The target was a bacterial lipid/polyisoprenoid-binding YceI-like domain-containing protein.

Target sequence: MHTVRRLAPTAALVASLLSSLGAAAADRYQVDPVHTFVLFRVQHLGLSYSYGRFTQVDGTFSVDEGDLAKSAVELTIRADSIATQDAKRDAHLNSPDFFNSKAFPVIRFVGKRFARGADGHLQVTGDLTLHGVTREITLPMDHVGEGKDPWGGYRSGYEGRVSLKRTDYGMDFMVGPVGETVELILAVEGIRQ

Starting minibinder: ELTREEVLERTKKNAKYILERGYSDEEIYELVEMLEFTAENYGVKVEYDPERKRIRVYPYDES

Backbone model:
Amino acid sequence: MHTVRRLAPTAALVASLLSSLGAAAADRYQVDPVHTFVLFRVQHLGLSYSYGRFTQVDGTFSVDEGDLAKSAVELTIRADSIATQDAKRDAHLNSPDFFNSKAFPVIRFVGKRFARGADGHLQVTGDLTLHGVTREITLPMDHVGEGKDPWGGYRSGYEGRVSLKRTDYGMDFMVGPVGETVELILAVEGIRQ
Amino acid sequence: ELTREEVLERTKKNAKYILERGYSDEEIYELVEMLEFTAENYGVKVEYDPERKRIRVYPYDES
Repeated sequence: MHTVRRLAPTAALVASLLSSLGAAAADRYQVDPVHTFVLFRVQHLGLSYSYGRFTQVDGTFSVDEGDLAKSAVELTIRADSIATQDAKRDAHLNSPDFFNSKAFPVIRFVGKRFARGADGHLQVTGDLTLHGVTREITLPMDHVGEGKDPWGGYRSGYEGRVSLKRTDYGMDFMVGPVGETVELILAVEGIRQ
Repeated sequence: ELTREEVLERTKKNAKYILERGYSDEEIYELVEMLEFTAENYGVKVEYDPERKRIRVYPYDES
């Protein structure tokens, strides 16, 4: 005999509420610099495009597909890692005429908002600091894929394209002969931590 | 779409910076040639006077 306990309904309710509060955090990824590429191009004399890259890129990211508001990204790039196939041009790009890499050694992006675009792109809005100037930009990123790697880890990759005006960052030198619009490709691969 | 006035103003800004930066006369000639190459399409001329250390930037003469 006896007794259905009055506490069973209360305990079940509390367990339900605790379960709903205990959603797991998304995986965190460390950028793999060897498989991450920051490419750019700019018009030269209005005749052709000159291409370059930054070879030292680092950062972390986490994309919470269940709640994008919990997502995060921080990317850092060494300005003096710029490479354009010509050492004299690289030195000039590092000078006060362009990147002024001694004064502004780090290019940084810090994500603030993550949203799903109409076409399924991940829209990452954040602050880009470049040449000592911080501006909010939105990066449309495609999730290329994720999975186990052959080395015992797990990887996730994103790629996106964006155009910037270098004059928005105080890089005004030789606008005209050197294009104002800089077209970027960001290819980011991370290793789950 | 750029106007001639916009090209004139940005070219003058570049010219001022070039003179203040401390480039050699040879380097200034090269930079000025690049400036003029793209500015002439908008009716803007660019000329360097090494004796006065001055870069002239002016609209194309239609007299």

Every structure and outcome below was computed, and none was measured.

## Step 1: N14V and T38Y

N14V with T38Y was predicted to be deleterious, so the starting design remained the template, the best design so far. On binder helix 1, valine touched target M174 but could not make asparagine's hydrogen bond to its backbone. On helix 2, tyrosine kept threonine's contacts with target G176 and P177 but lost L45. Binder I18 and M34 also lost contact with target F173 and L45, respectively. Either mutation could have been responsible.

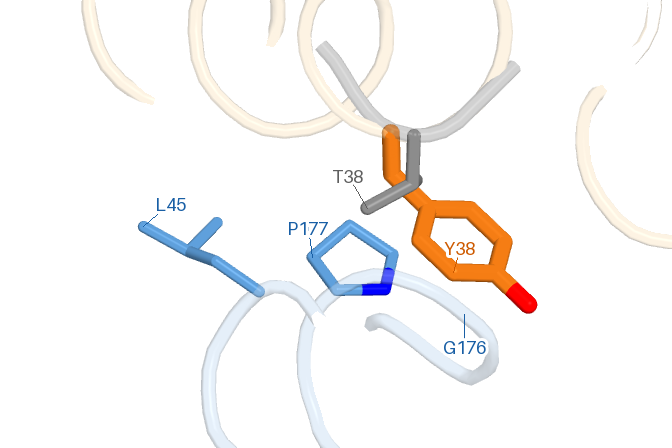
T38Y beside target L45, G176 and P177, with the old side chain gray, the new one orange and target residues blue. Throughout, dashed lines are the polar contacts of just the one model drawn; the description keeps to bonds found in a majority of the models.

## Step 2: N14S and Y17I

Predicted affinity increased with N14S and Y17I, and this design became the template. Serine hydrogen-bonded to the backbone of target D172 as well as M174. Isoleucine kept tyrosine's contact with target F173 but gave up its hydrogen bond to D97, while binder R21 gained contact with target P96, including a backbone hydrogen bond. The smaller side chains may have let helix 1 settle against the target's loops.

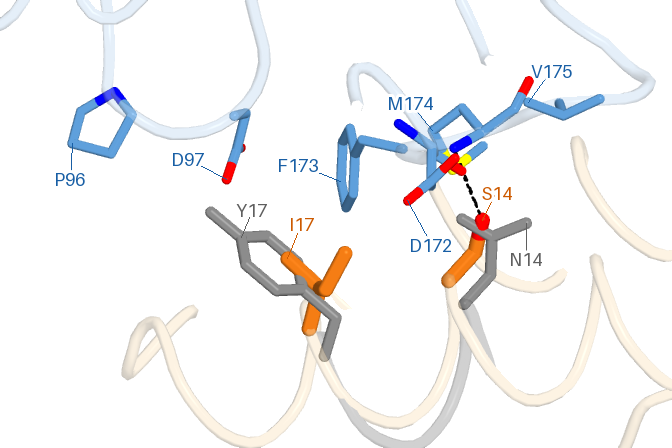
N14S and Y17I with target P96, D97 and D172 to V175.

## Step 3: S14N and S24D

The S14N and S24D pair ranked lower and was discarded. Asparagine bonded to the backbone of target M174 and V175, whereas serine had reached D172 and M174. Binder R10 lost its salt bridge to target E180, and R21 no longer rested against P96. Loop position 24 had no lasting target contact before or after, making position 14 the likelier cause.

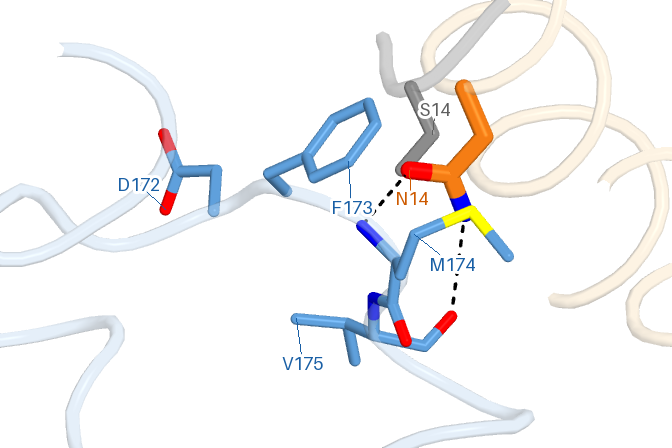
S14N with target D172, F173, M174 and V175.

## Step 4: Y29S

Y29S was predicted to be neutral, leaving the template unchanged. Neither tyrosine nor serine at this helix 2 position engaged the target consistently.

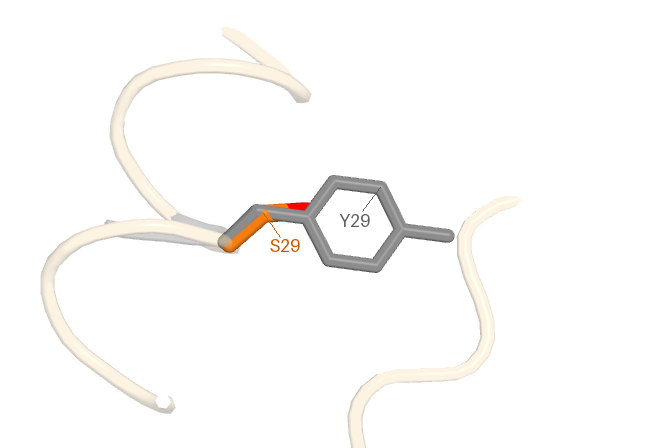
Y29S, with no target residue near enough to draw.

## Step 5: K13R and R21M

Together, K13R and R21M were expected to hurt badly and were dropped. The complex could no longer be modelled reliably, so the new contacts were unknown. In the template, K13 had formed a salt bridge with target D172, and R21 had bound D97 and the P96 backbone. Arginine preserved the charge at 13, while methionine removed it at 21, making R21M the stronger suspect.

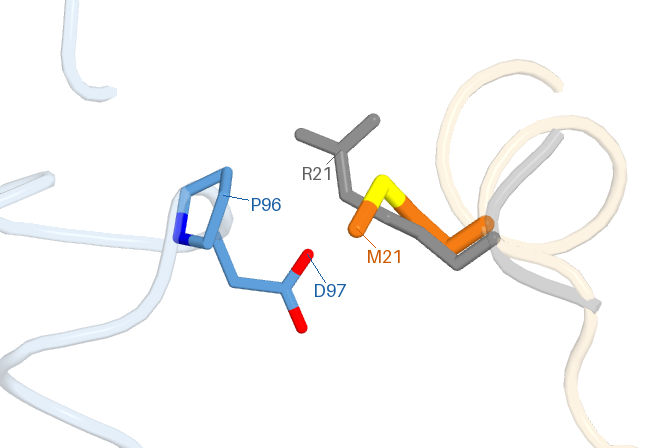
R21M near target P96 and D97.

## Step 6: R10K and T38V

R10K with T38V left predicted affinity about the same, and the template stayed. Lysine on helix 1 preserved the salt bridge to target E180 and also touched V175. Valine, similar in shape to threonine, lay against the same target residues, L45, G176 and P177, suggesting that the hydroxyl was dispensable.

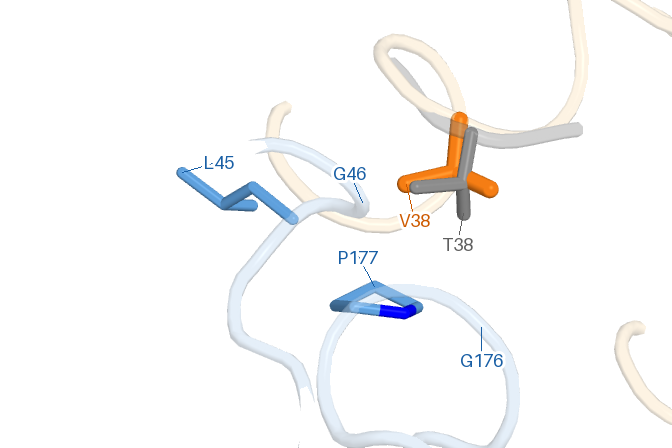
T38V with target L45, G46, G176 and P177.

## Step 7: K13Q and S14N

With K13Q and S14N, the design was predicted to bind more weakly and was set aside. Uncharged glutamine lost lysine's salt bridge and steady contact with target D172. Asparagine again traded the D172 backbone bond for one to V175. Both mutations thus loosened the hold on D172, a plausible reason for the decline.

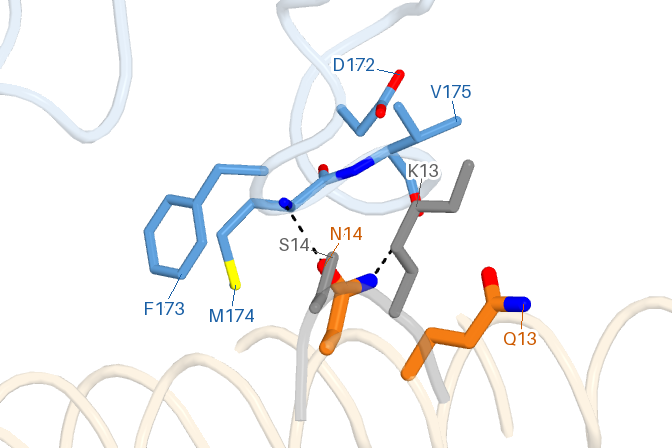
S14N and K13Q with target D172 to V175.

## Step 8: R10L and K13R

The combination of R10L and K13R ranked level with the template and did not replace it. Leucine exchanged the salt bridge to target E180 for contacts with D172 and V175. Arginine at 13 paired with D172 as lysine had, further implicating R21M in step 5.

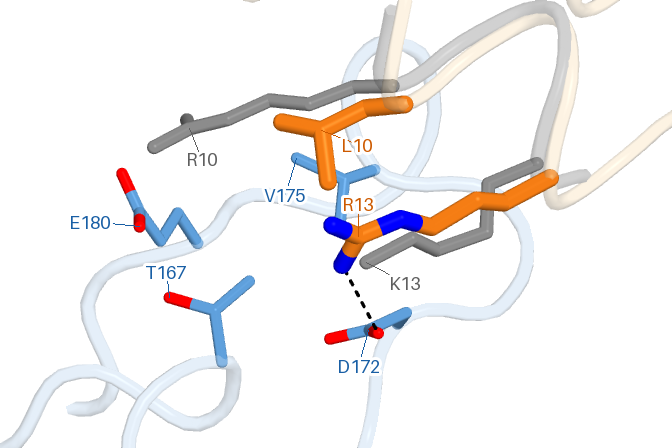
R10L and K13R with target T167, D172, V175 and E180.

## Step 9: M34S

M34S was expected neither to help nor to hurt, and methionine was retained. The short serine on helix 2 still touched target P177 but no longer reached M174, a contact that apparently contributed little.

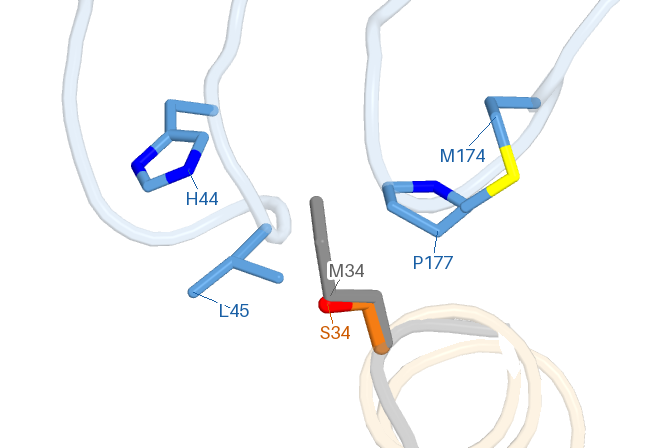
M34S with target H44, L45, M174 and P177.

## Step 10: L31F

L31F was predicted to be beneficial and entered the template. Leucine on helix 2 had touched only target M174, whereas phenylalanine also reached H92 and F173. Its larger, flat ring probably filled the space between these aromatic and sulfur-containing side chains better.

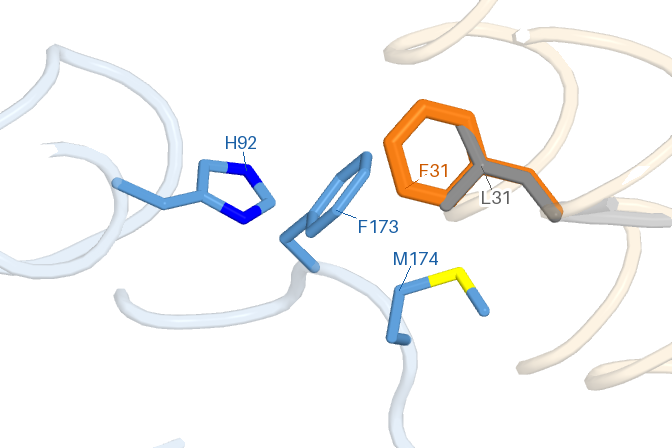
L31F with target H92, F173 and M174.

## Step 11: S14I and I17S

Predicted affinity decreased sharply with S14I and I17S, which were not kept. Isoleucine at 14 lay against target F173, M174 and V175 but could not replace serine's backbone hydrogen bonds. Serine at 17 only grazed F173 and D97. Binder K13 also lost its close fit against target D172, and R21 its bond to P96. The swap seemed to put both polar and nonpolar groups in unsuitable places.

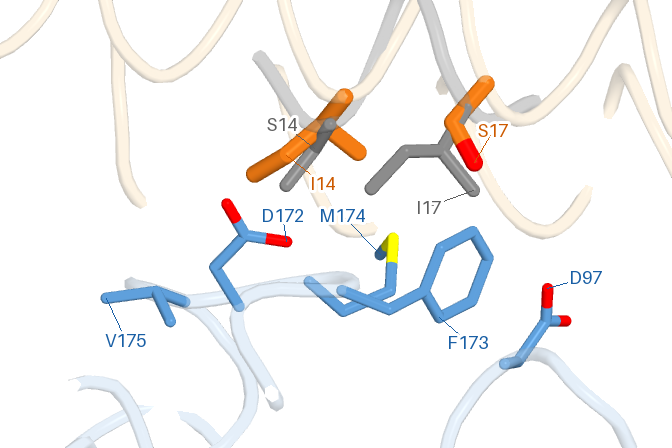
S14I and I17S with target D97 and D172 to V175.

## Step 12: F37W

F37W ranked about the same, so phenylalanine stayed. Tryptophan on helix 2 covered the same target leucines, L45 and L47, finding no new partner. Elsewhere, binder R10 lost its salt bridge to target E180 without evident cost.

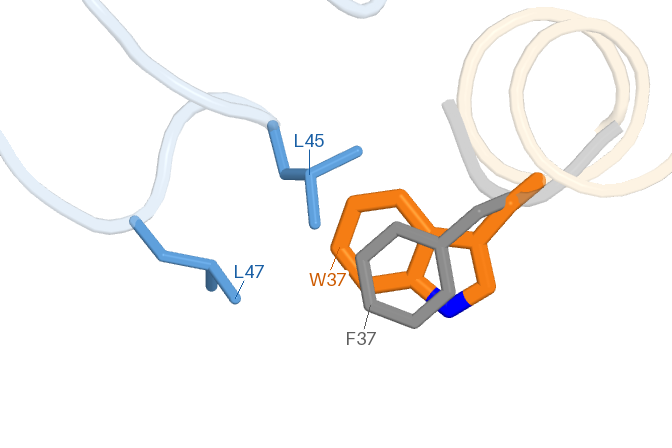
F37W with target L45 and L47.

## Step 13: F31Y and L35E

F31Y plus L35E was predicted to be neutral and was not carried forward. Tyrosine kept the contacts with target H92, F173 and M174. Glutamate on helix 2 touched target M174 and P177 as leucine had, perhaps through its nonpolar stem. Binder S14 lost its bond to D172 and shifted from M174 toward F173, and T38 lost P177; the contacts did not explain why this was tolerated.

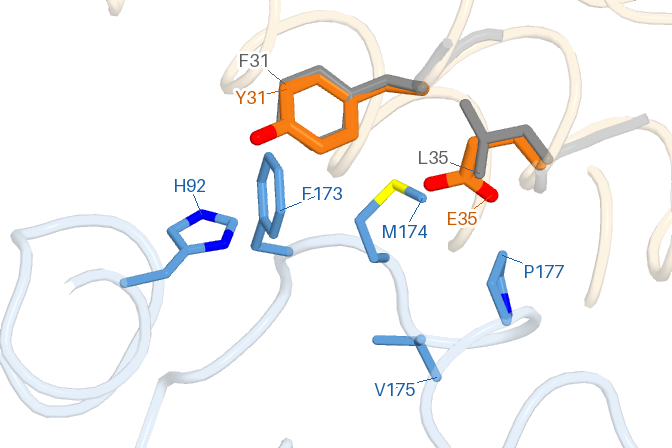
F31Y and L35E with target H92, F173, M174, V175 and P177.

## Step 14: R21I

R21I was predicted to be strongly deleterious, and arginine was retained. The binder adopted a different pose, with isoleucine against target K88 and H92. The salt bridge to D97 and the backbone bond to P96 were gone, suggesting that R21 on helix 1 had anchored the binder's orientation.

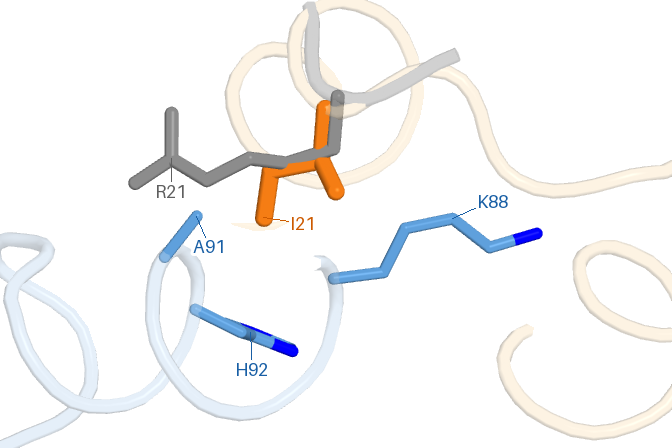
R21I with target K88, A91 and H92, the old binder overlaid on the new pose.

## Step 15: R4Q and N41K

The design carrying R4Q and N41K was predicted to bind more tightly and became the template. Neither position, in helix 1 and a loop respectively, made lasting target contact before or after. Binder R10 exchanged its salt bridge with target E180 for a hydrogen bond to the V175 backbone, but the contacts did not clearly explain the gain.

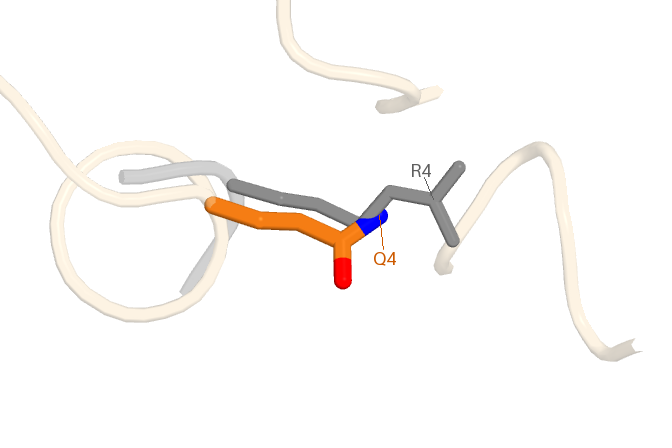
R4Q, with no target residue within drawing range.

## Step 16: E1G and R54E

E1G and R54E made no appreciable difference to predicted affinity, and the template stood. The binder's N-terminus and position 54 in its second strand lacked steady target contacts throughout.

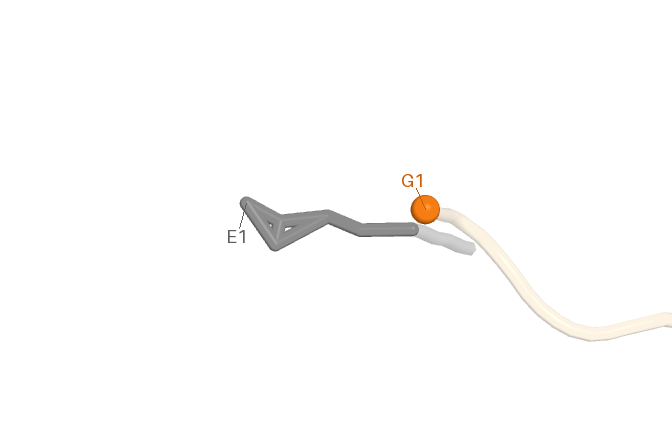
E1G, with no target residue close enough to show.

## Step 17: F31W

F31W ranked far lower and was discarded. Tryptophan touched target H92, F173 and M174, just as phenylalanine had. However, binder M34 lost target L45, and R10 switched from the V175 backbone back to E180. Since phenylalanine and tyrosine had both fitted, the bulkier double ring may have displaced the helices.

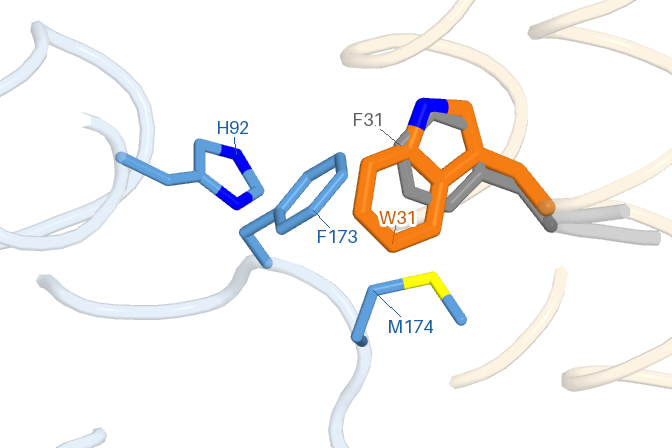
F31W with target H92, F173 and M174.

## What the predictions favored

The best design came from step 15 and ranked far above the start, with a confidently predicted interface. It carried R4Q, N14S, Y17I, L31F and N41K.

Final sequence: ELTQEEVLERTKKSAKIILERGYSDEEIYEFVEMLEFTAEKYGVKVEYDPERKRIRVYPYDES

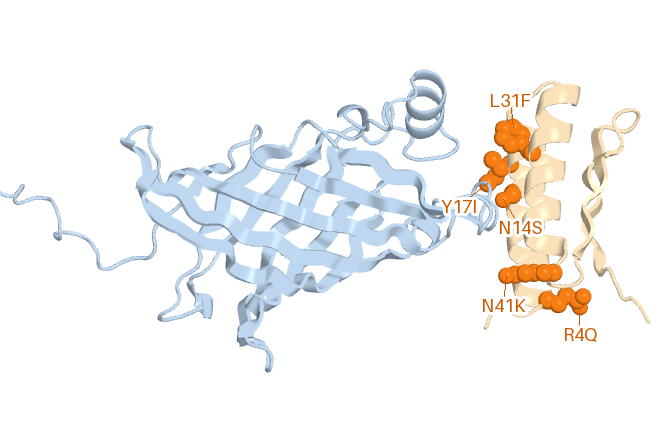
The final complex, with the target pale blue, the binder pale orange and side chains differing from the start as orange spheres.

The predictions favored a binder that gripped the target's D172 to P177 loop and anchored itself at P96 and D97. On helix 1, they favored arginine at 21 for that anchor, lysine or arginine at 13 beside D172, a small hydrogen-bonding serine at 14 facing the loop backbone, and nonpolar I17 and I18 against F173. Binder Y23, never mutated, hydrogen-bonded to target H92 and D97.

On helix 2, they favored a single aromatic ring at 31 against target H92, F173 and M174, an aromatic residue at 37 over L45 and L47, and threonine or valine at 38 beside G176 and P177. Binder positions 10, 34 and 35 touched the target but tolerated different chemistry.

The clearest changes to avoid were replacing R21 with a nonpolar residue and enlarging position 31 to tryptophan. Asparagine or branched nonpolar residues at 14, glutamine at 13, serine at 17 and tyrosine at 38 also appeared disfavored, although each was tried only alongside another mutation.